Mutations in a minibinder directed at a universal stress protein

The binder covers a surface of the universal stress protein made up of a strand near the C-terminus, the short helix and long loop that precede it, and part of a helix near the N-terminus. The binder itself is a 63-residue minibinder that meets this surface with strands and loops. All structures and binding outcomes described here come from computed predictions, not from measurements.

Target sequence: MPYHHILVAVDLTEECDPVIHRARELSVSNSAKLSLVHIVEPMAMAFGGDVPMDLSQLQQQQFDQAKERLDRLITKYPELSKEYSHLTYGQPRQEIHHLAKEQECDLIVVGSHGRHGLALLLGSTANDVLHGAPCDVLAVHLVKR

Starting binder sequence: MKKRRYRVRPLDDEPVPFRVSDDGGRVVVESDEDFDVIFSLVDPDEVEEDEFVSYIDLDEEEQ

The predicted pose of the binder on its target:
Amino acid sequence: MPYHHILVAVDLTEECDPVIHRARELSVSNSAKLSLVHIVEPMAMAFGGDVPMDLSQLQQQQFDQAKERLDRLITKYPELSKEYSHLTYGQPRQEIHHLAKEQECDLIVVGSHGRHGLALLLGSTANDVLHGAPCDVLAVHLVKR
Amino acid sequence: MKKRRYRVRPLDDEPVPFRVSDDGGRVVVESDEDFDVIFSLVDPDEVEEDEFVSYIDLDEEEQ
């Protein structure tokens, strides 16, 4: 059964390139729409009392840096566009599931790290996304540096 | 706690032997080969007897 709308979730590191490559290949072979998402996790509030900079300003700076990285990534791959690329605050699992439901995606593509001997452990994000996923999930094997 | 069933297979139907298990809430895929893995959401009672297909039932927790 061909996929119609693929959502690739990335962490905006160099390791996201193999994940995007796999999603692009599936998008082409299935003639599917390709959407991209990155989730910025809220900073944990650990400060007591008086804080020199309010937490919202720190989160905004984090978001702006992520946006710059995302914009560069979009320029790098001609299949990506600002219209189908999403940057949002939240917990990755929740935001990815929500977006996949909202956009009616039928495949979520995530990266997965690590070997312990012969075992491939899903990375924490991939494992979280898989639990309760509203559609198919592809875990792309990443070789850890 | 509700569970969803996923059919687990290598991408592109590569004939790669593997096992899948749930180790304390963490999904583990074991194989001598590296491959990309597709988890396809299927009906809870689906069963396919195929050497290169496995199933795993996972909780639907959203927190």

In the starting model, binder V37 and F39 pair backbone to backbone with A139 and V137 of the target strand, while binder V29 and S31 pair with L120 and L118 of the target loop. Binder Y6, V27, F39 and L58 gather around target L130 in the short helix, and binder L11 and D36 meet target R22. Each candidate is made from and compared with the baseline, the best design up to that point.

In the V37K variant, predicted recognition of the target is far poorer. Binder V37, in strand 4, forms a backbone hydrogen bond with target A139, whereas the lysine variant cannot be placed on the target with confidence. Lysine has the same backbone groups as valine, so the likely cause is its long, charged side chain or its weaker preference for a strand.

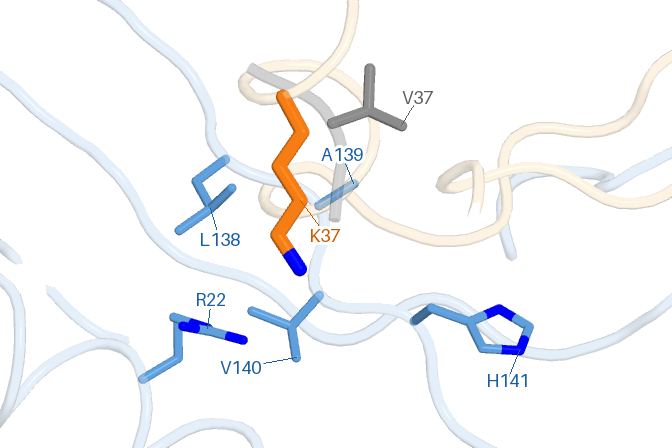
V37K is overlaid on the earlier pose, with the old side chain in gray, the new one in orange and target residues, including L138, A139 and V140, in blue. The close-ups each come from a single predicted structure, whose polar contacts are dashed; the text counts only contacts that most of the models share.

In this binder, Y6F+I38V boosts predicted binding, and both mutations enter the baseline. Binder Y6, in strand 1, hydrogen bonds to the backbone of target L130 and A133; phenylalanine gives up that bonding but still rests against L130. Position 38, in strand 4, only grazes the target with either side chain, and binder L41 gains contact with target C135. The tyrosine hydroxyl appears dispensable, although neither mutation can be credited alone.

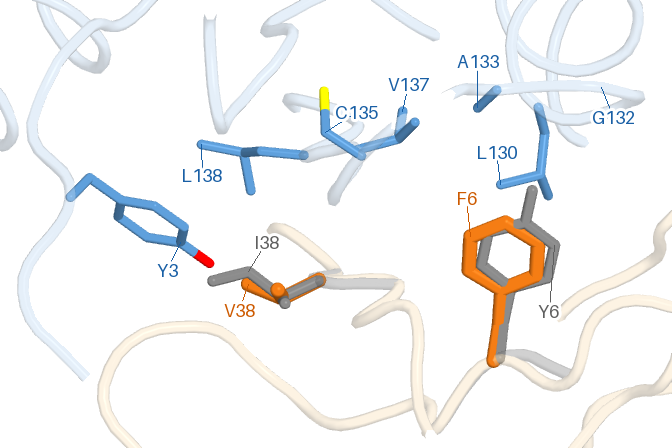
Y6F+I38V is shown with target Y3, L130, A133, V137 and L138.

Adding F6K to the binder should make binding much weaker. The F6 ring lies against target L130 in the baseline, and with lysine there the model finds no reliable complex. A charge probably fares badly at this nonpolar patch, where it would shed water without gaining a partner. F6 is retained.

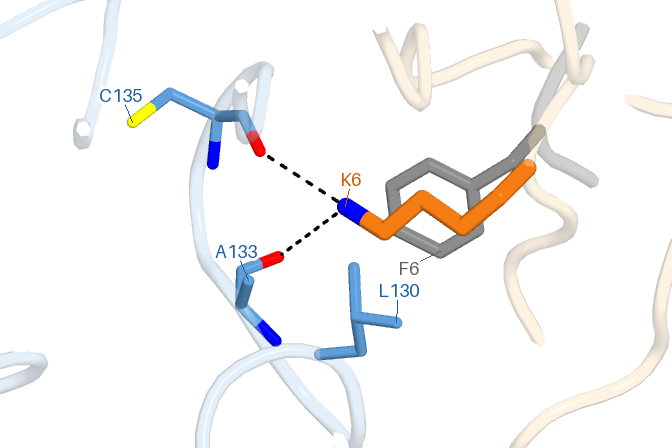
F6K is shown with target L130, A133 and C135.

In the V27R+D36G variant, modelled recognition is far poorer. Binder V27, in strand 3, sits against target L122 and L130 and hydrogen bonds through its backbone to N127, but arginine holds no consistent contact. Binder D36, in a loop, forms a salt bridge with target R22, touches V140 and bonds to the H141 backbone, while glycine only brushes this area. The binder shifts, its D34 leaves target H141, and its D12 takes up a salt bridge with R22. Either lost anchor could account for the decline, and neither mutation is kept.

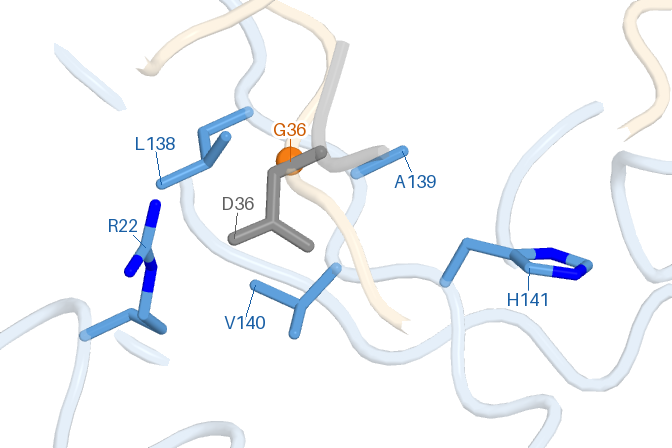
D36G is shown with target R22, V140 and H141.

In this binder, V37A+F39L+E61W sharply reduces predicted binding. In the baseline, V37 and F39 pair with the target strand and the F39 ring reaches target L122 and L130, while E61, in the binder's tail, scarcely meets target R93. The candidate has no dependable bound arrangement and is dropped. Smaller side chains on strand 4 may leave the interface underfilled, though an effect of the tryptophan cannot be excluded.

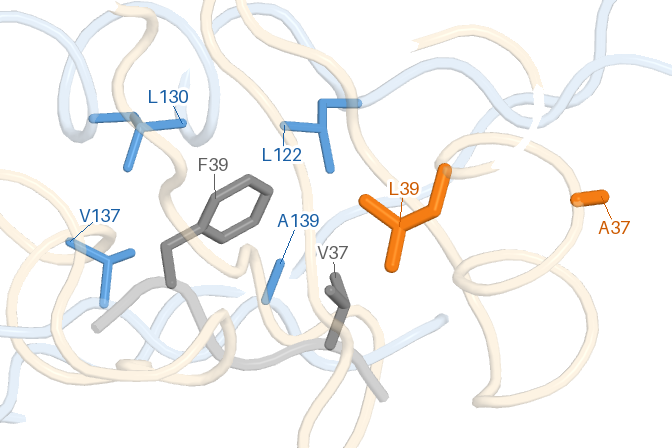
V37A+F39L is overlaid on the earlier pose beside target L122, L130, V137 and A139.

Adding F6I+R26K+V27P is expected to make binding weaker. Isoleucine at binder position 6 does not maintain the ring's contact with target L130. In strand 3, K26 lies closer against target N127 than arginine did, and P27 still touches target L122 and L130 but loses the backbone hydrogen bond to N127, consistent with proline having no amide hydrogen. New contacts elsewhere, including binder L11 with target L26, apparently do not compensate, and the baseline stands.

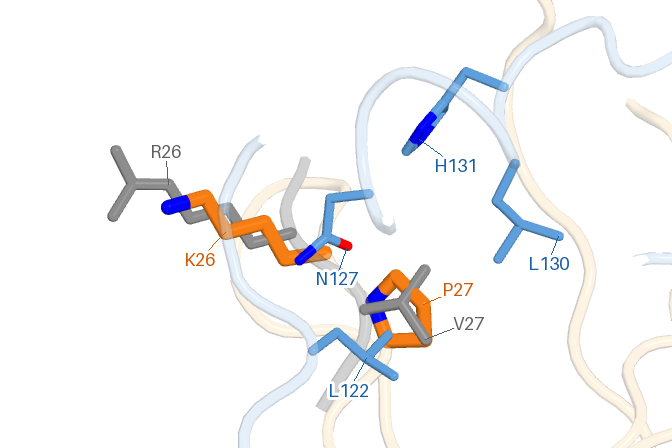
R26K+V27P is shown with target L122, N127, L130 and H131.

In the L41P variant, predicted recognition is better, and the mutation is carried forward. Binder L41, in strand 4, touches target C135 and makes a backbone hydrogen bond to D136. Proline loses that bond and nestles against both residues. Further away, binder F6 gains contact with target A133, binder V27 pairs with the backbone of target L122, and binder G25 moves its hydrogen bond from target H131 to N127. Proline restricts the backbone, and here it may favor a shape that seats the binder better.

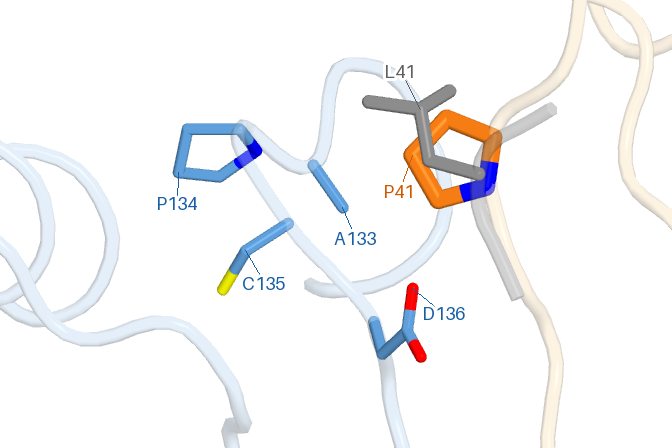
L41P is shown with target A133, P134, C135 and D136.

In this binder, V27T+L58V+E60D reduces computed binding. T27 keeps the side-chain contacts with target L122 and L130 and the bond to N127, but backbone pairing with L122 disappears, as does the bond from binder G25 to N127. V58, in strand 5, touches target H131 as well as L130, and position 60 in the tail remains at the fringe of target G132. Threonine's hydroxyl may be poorly suited to a site between leucines, though the candidate does not isolate it. The baseline is unchanged.

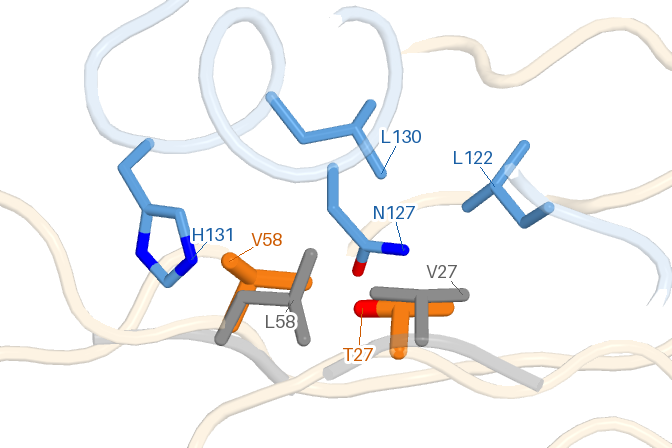
V27T+L58V is shown with target L122, N127, L130 and H131.

Adding D59M+E60N should make binding weaker in the model. These binder residues, where strand 5 runs into the tail, only skim the target around H131 and G132 before and after mutation. Binder F6 loses its contact with target A133, but the local contacts offer little explanation. Both acidic residues are retained.

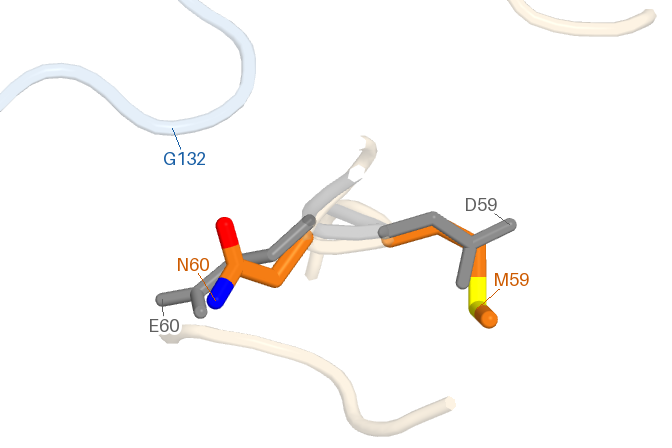
D59M+E60N is shown with target G132.

In the L11A+V38I+L58A variant, predicted recognition is much poorer. Binder L11 reaches from a loop to target R22, L26 and L138, and alanine hardly spans that gap. A58 likewise loses target L130. I38 gains contact with target D136 and L138, and new polar contacts appear, including binder R9 with target Y3. The loss of nonpolar bulk from the leucines plausibly outweighs these gains, and the candidate is set aside.

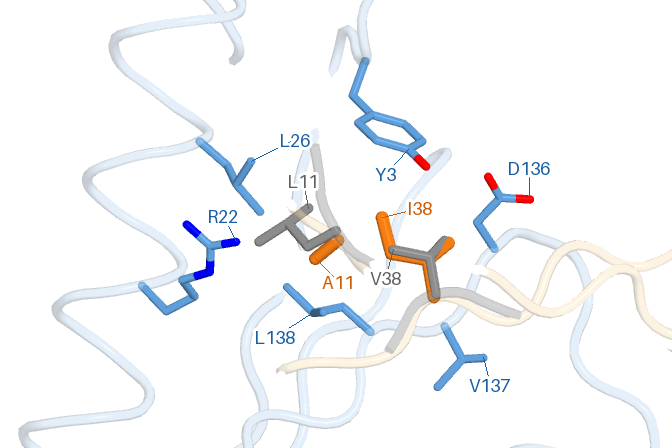
L11A+V38I is shown with target R22, L26, D136 and L138.

In this binder, F6L+L11E greatly reduces predicted binding. The baseline places F6 against target L130 and A133 and L11 against target R22, L26 and L138, whereas the candidate yields no trustworthy complex. Glutamate could in principle pair with R22, but it would also bring a charge up to the target's leucines. That mismatch, the loss of the ring at position 6, or both may be responsible, and neither mutation is kept.

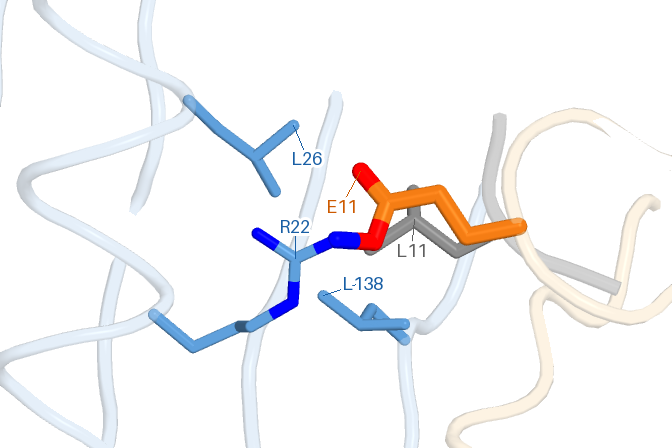
L11E is shown with target R22, L26 and L138.

Adding S54V is expected to make binding much weaker. Neither serine nor valine at this position in binder strand 5 has a lasting contact with the target. Elsewhere, binder F6 loses target A133, binder V27 loses its pairing with target L122, and binder G25 switches from target N127 to H131. An indirect effect on the binder's fold is possible, but the contacts do not explain so large a decline. S54 stays.

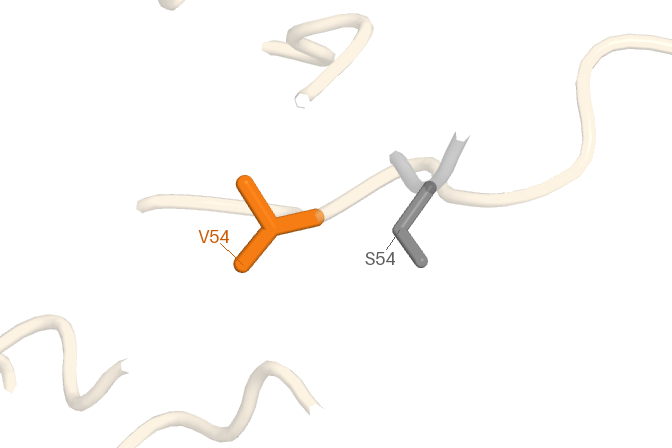
S54V is shown with the old binder overlaid on the new pose and no target residue near enough to draw.

In the L11D+E30W+D36K variant, modelled recognition is far poorer. In the baseline, L11 covers target R22, L26 and L138, E30 in strand 3 touches target A119, and D36 forms the salt bridge with R22. The candidate cannot be positioned reliably and is discarded. Lysine would face the like charge of R22 and aspartate would enter a largely nonpolar site, although these effects cannot be separated from that of the bulky tryptophan.

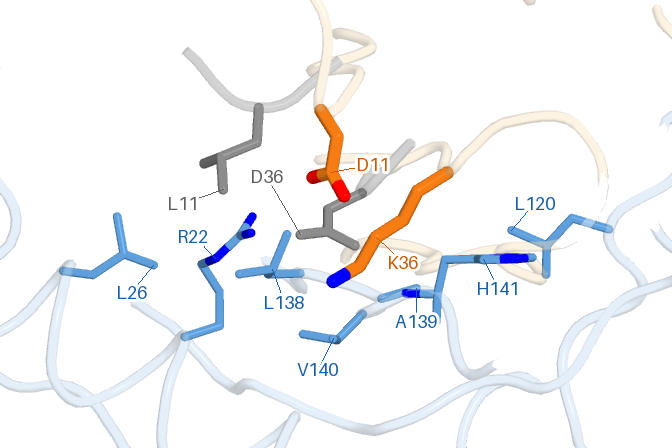
L11D+D36K is overlaid on the earlier pose beside target R22, L26, L138, V140 and H141.

In this binder, S31A+L58I+E62V boosts predicted binding, and the candidate becomes the baseline. A31, in the loop after strand 3, preserves serine's backbone pairing with target L118. I58 keeps target L130 and adds H131, while V62 lays the tail against target R93 and H131, where glutamate had no stable contact. The added packing may underlie the improvement, but no single mutation is isolated. The bonds from binder G25 to target N127 and binder V27 to target L122 are lost, which suggests that neither is essential.

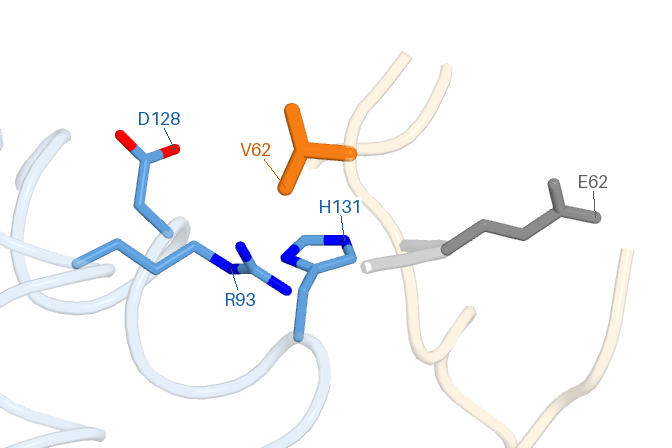
E62V is shown with target R93, D128 and H131, with the old binder overlaid on the new pose.

Adding S40T should leave predicted binding about the same. Binder S40, in strand 4, hydrogen bonds to target D136, and threonine keeps the bond while fitting more closely against that residue. Binder V29 meanwhile loses its packing against target L120. Either hydroxyl side chain seems to serve, and the baseline keeps serine.

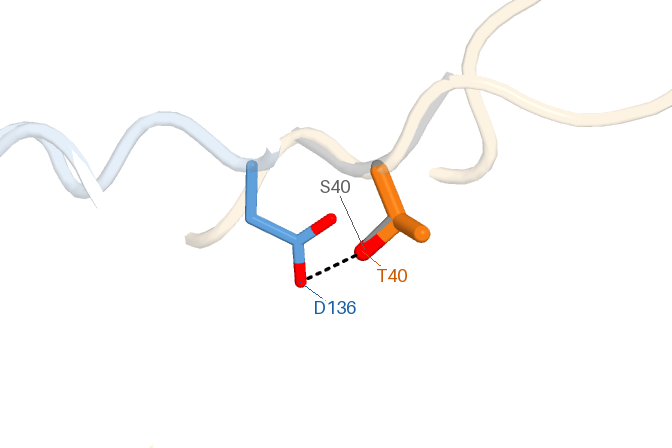
S40T is shown with target D136.

In the A31G variant, predicted recognition is poorer. Binder A31 pairs with the backbone of target L118, whereas glycine makes only glancing contact, and a new salt bridge from binder D12 to target R22 does not make up the difference. Since serine and alanine both support the pairing, glycine's greater flexibility is a likely cause. Alanine is retained.

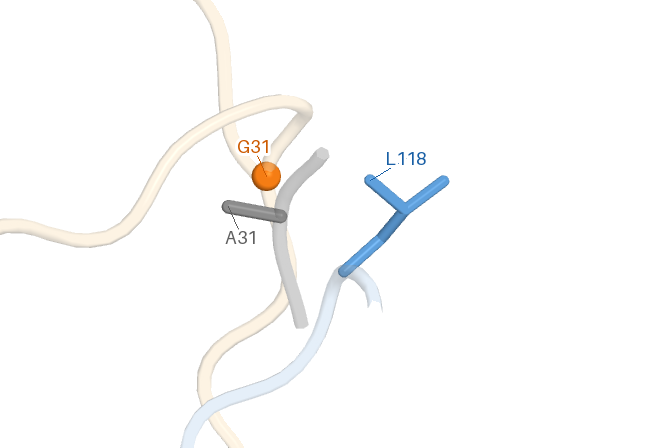
A31G is shown with target L118.

The best design overall is Y6F+S31A+I38V+L41P+L58I+E62V. It is predicted to bind far better than the starting binder, and its interface is modelled with confidence.

Final binder sequence: MKKRRFRVRPLDDEPVPFRVSDDGGRVVVEADEDFDVVFSPVDPDEVEEDEFVSYIDIDEEVQ

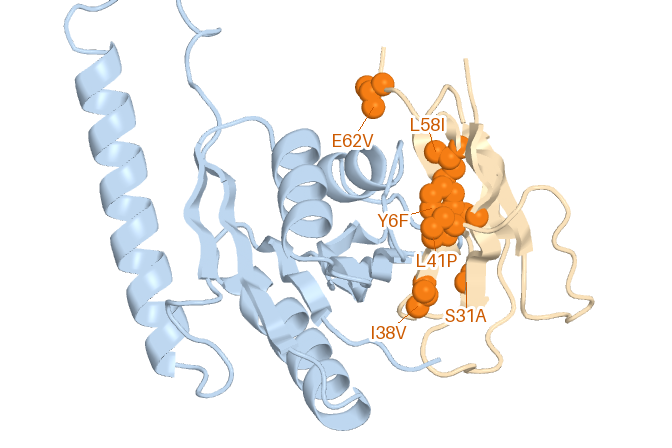
The final complex is shown with the target in pale blue, the binder in pale orange and the side chains that differ from the start as orange spheres.

The predictions favor a binder that pairs its backbone with both the target strand, through positions 37 and 39, and the target loop, through positions 29 and 31. Valine suits position 37, and alanine suits position 31 better than glycine. Around target L130 and L122, they favor a nonpolar cluster of binder F6, V27, F39 and I58. Near target R22, they favor leucine at binder position 11, which also covers target L26 and L138, and aspartate at position 36 for the salt bridge. Beside target C135 and D136, serine or threonine serves at binder position 40 and proline is preferred to leucine at 41, while valine at 62 extends the interface to target R93 and H131.

The predictions disfavor lysine at binder position 6 or 37, glycine at 31 and valine at 54, even though the last lies outside the interface. On the less direct evidence of combined mutations, they also argue against removing the rings at 6 and 39, placing a charged or very small residue at 11, putting a polar residue or proline at 27, giving up the acid at 36 and trimming position 58 to alanine.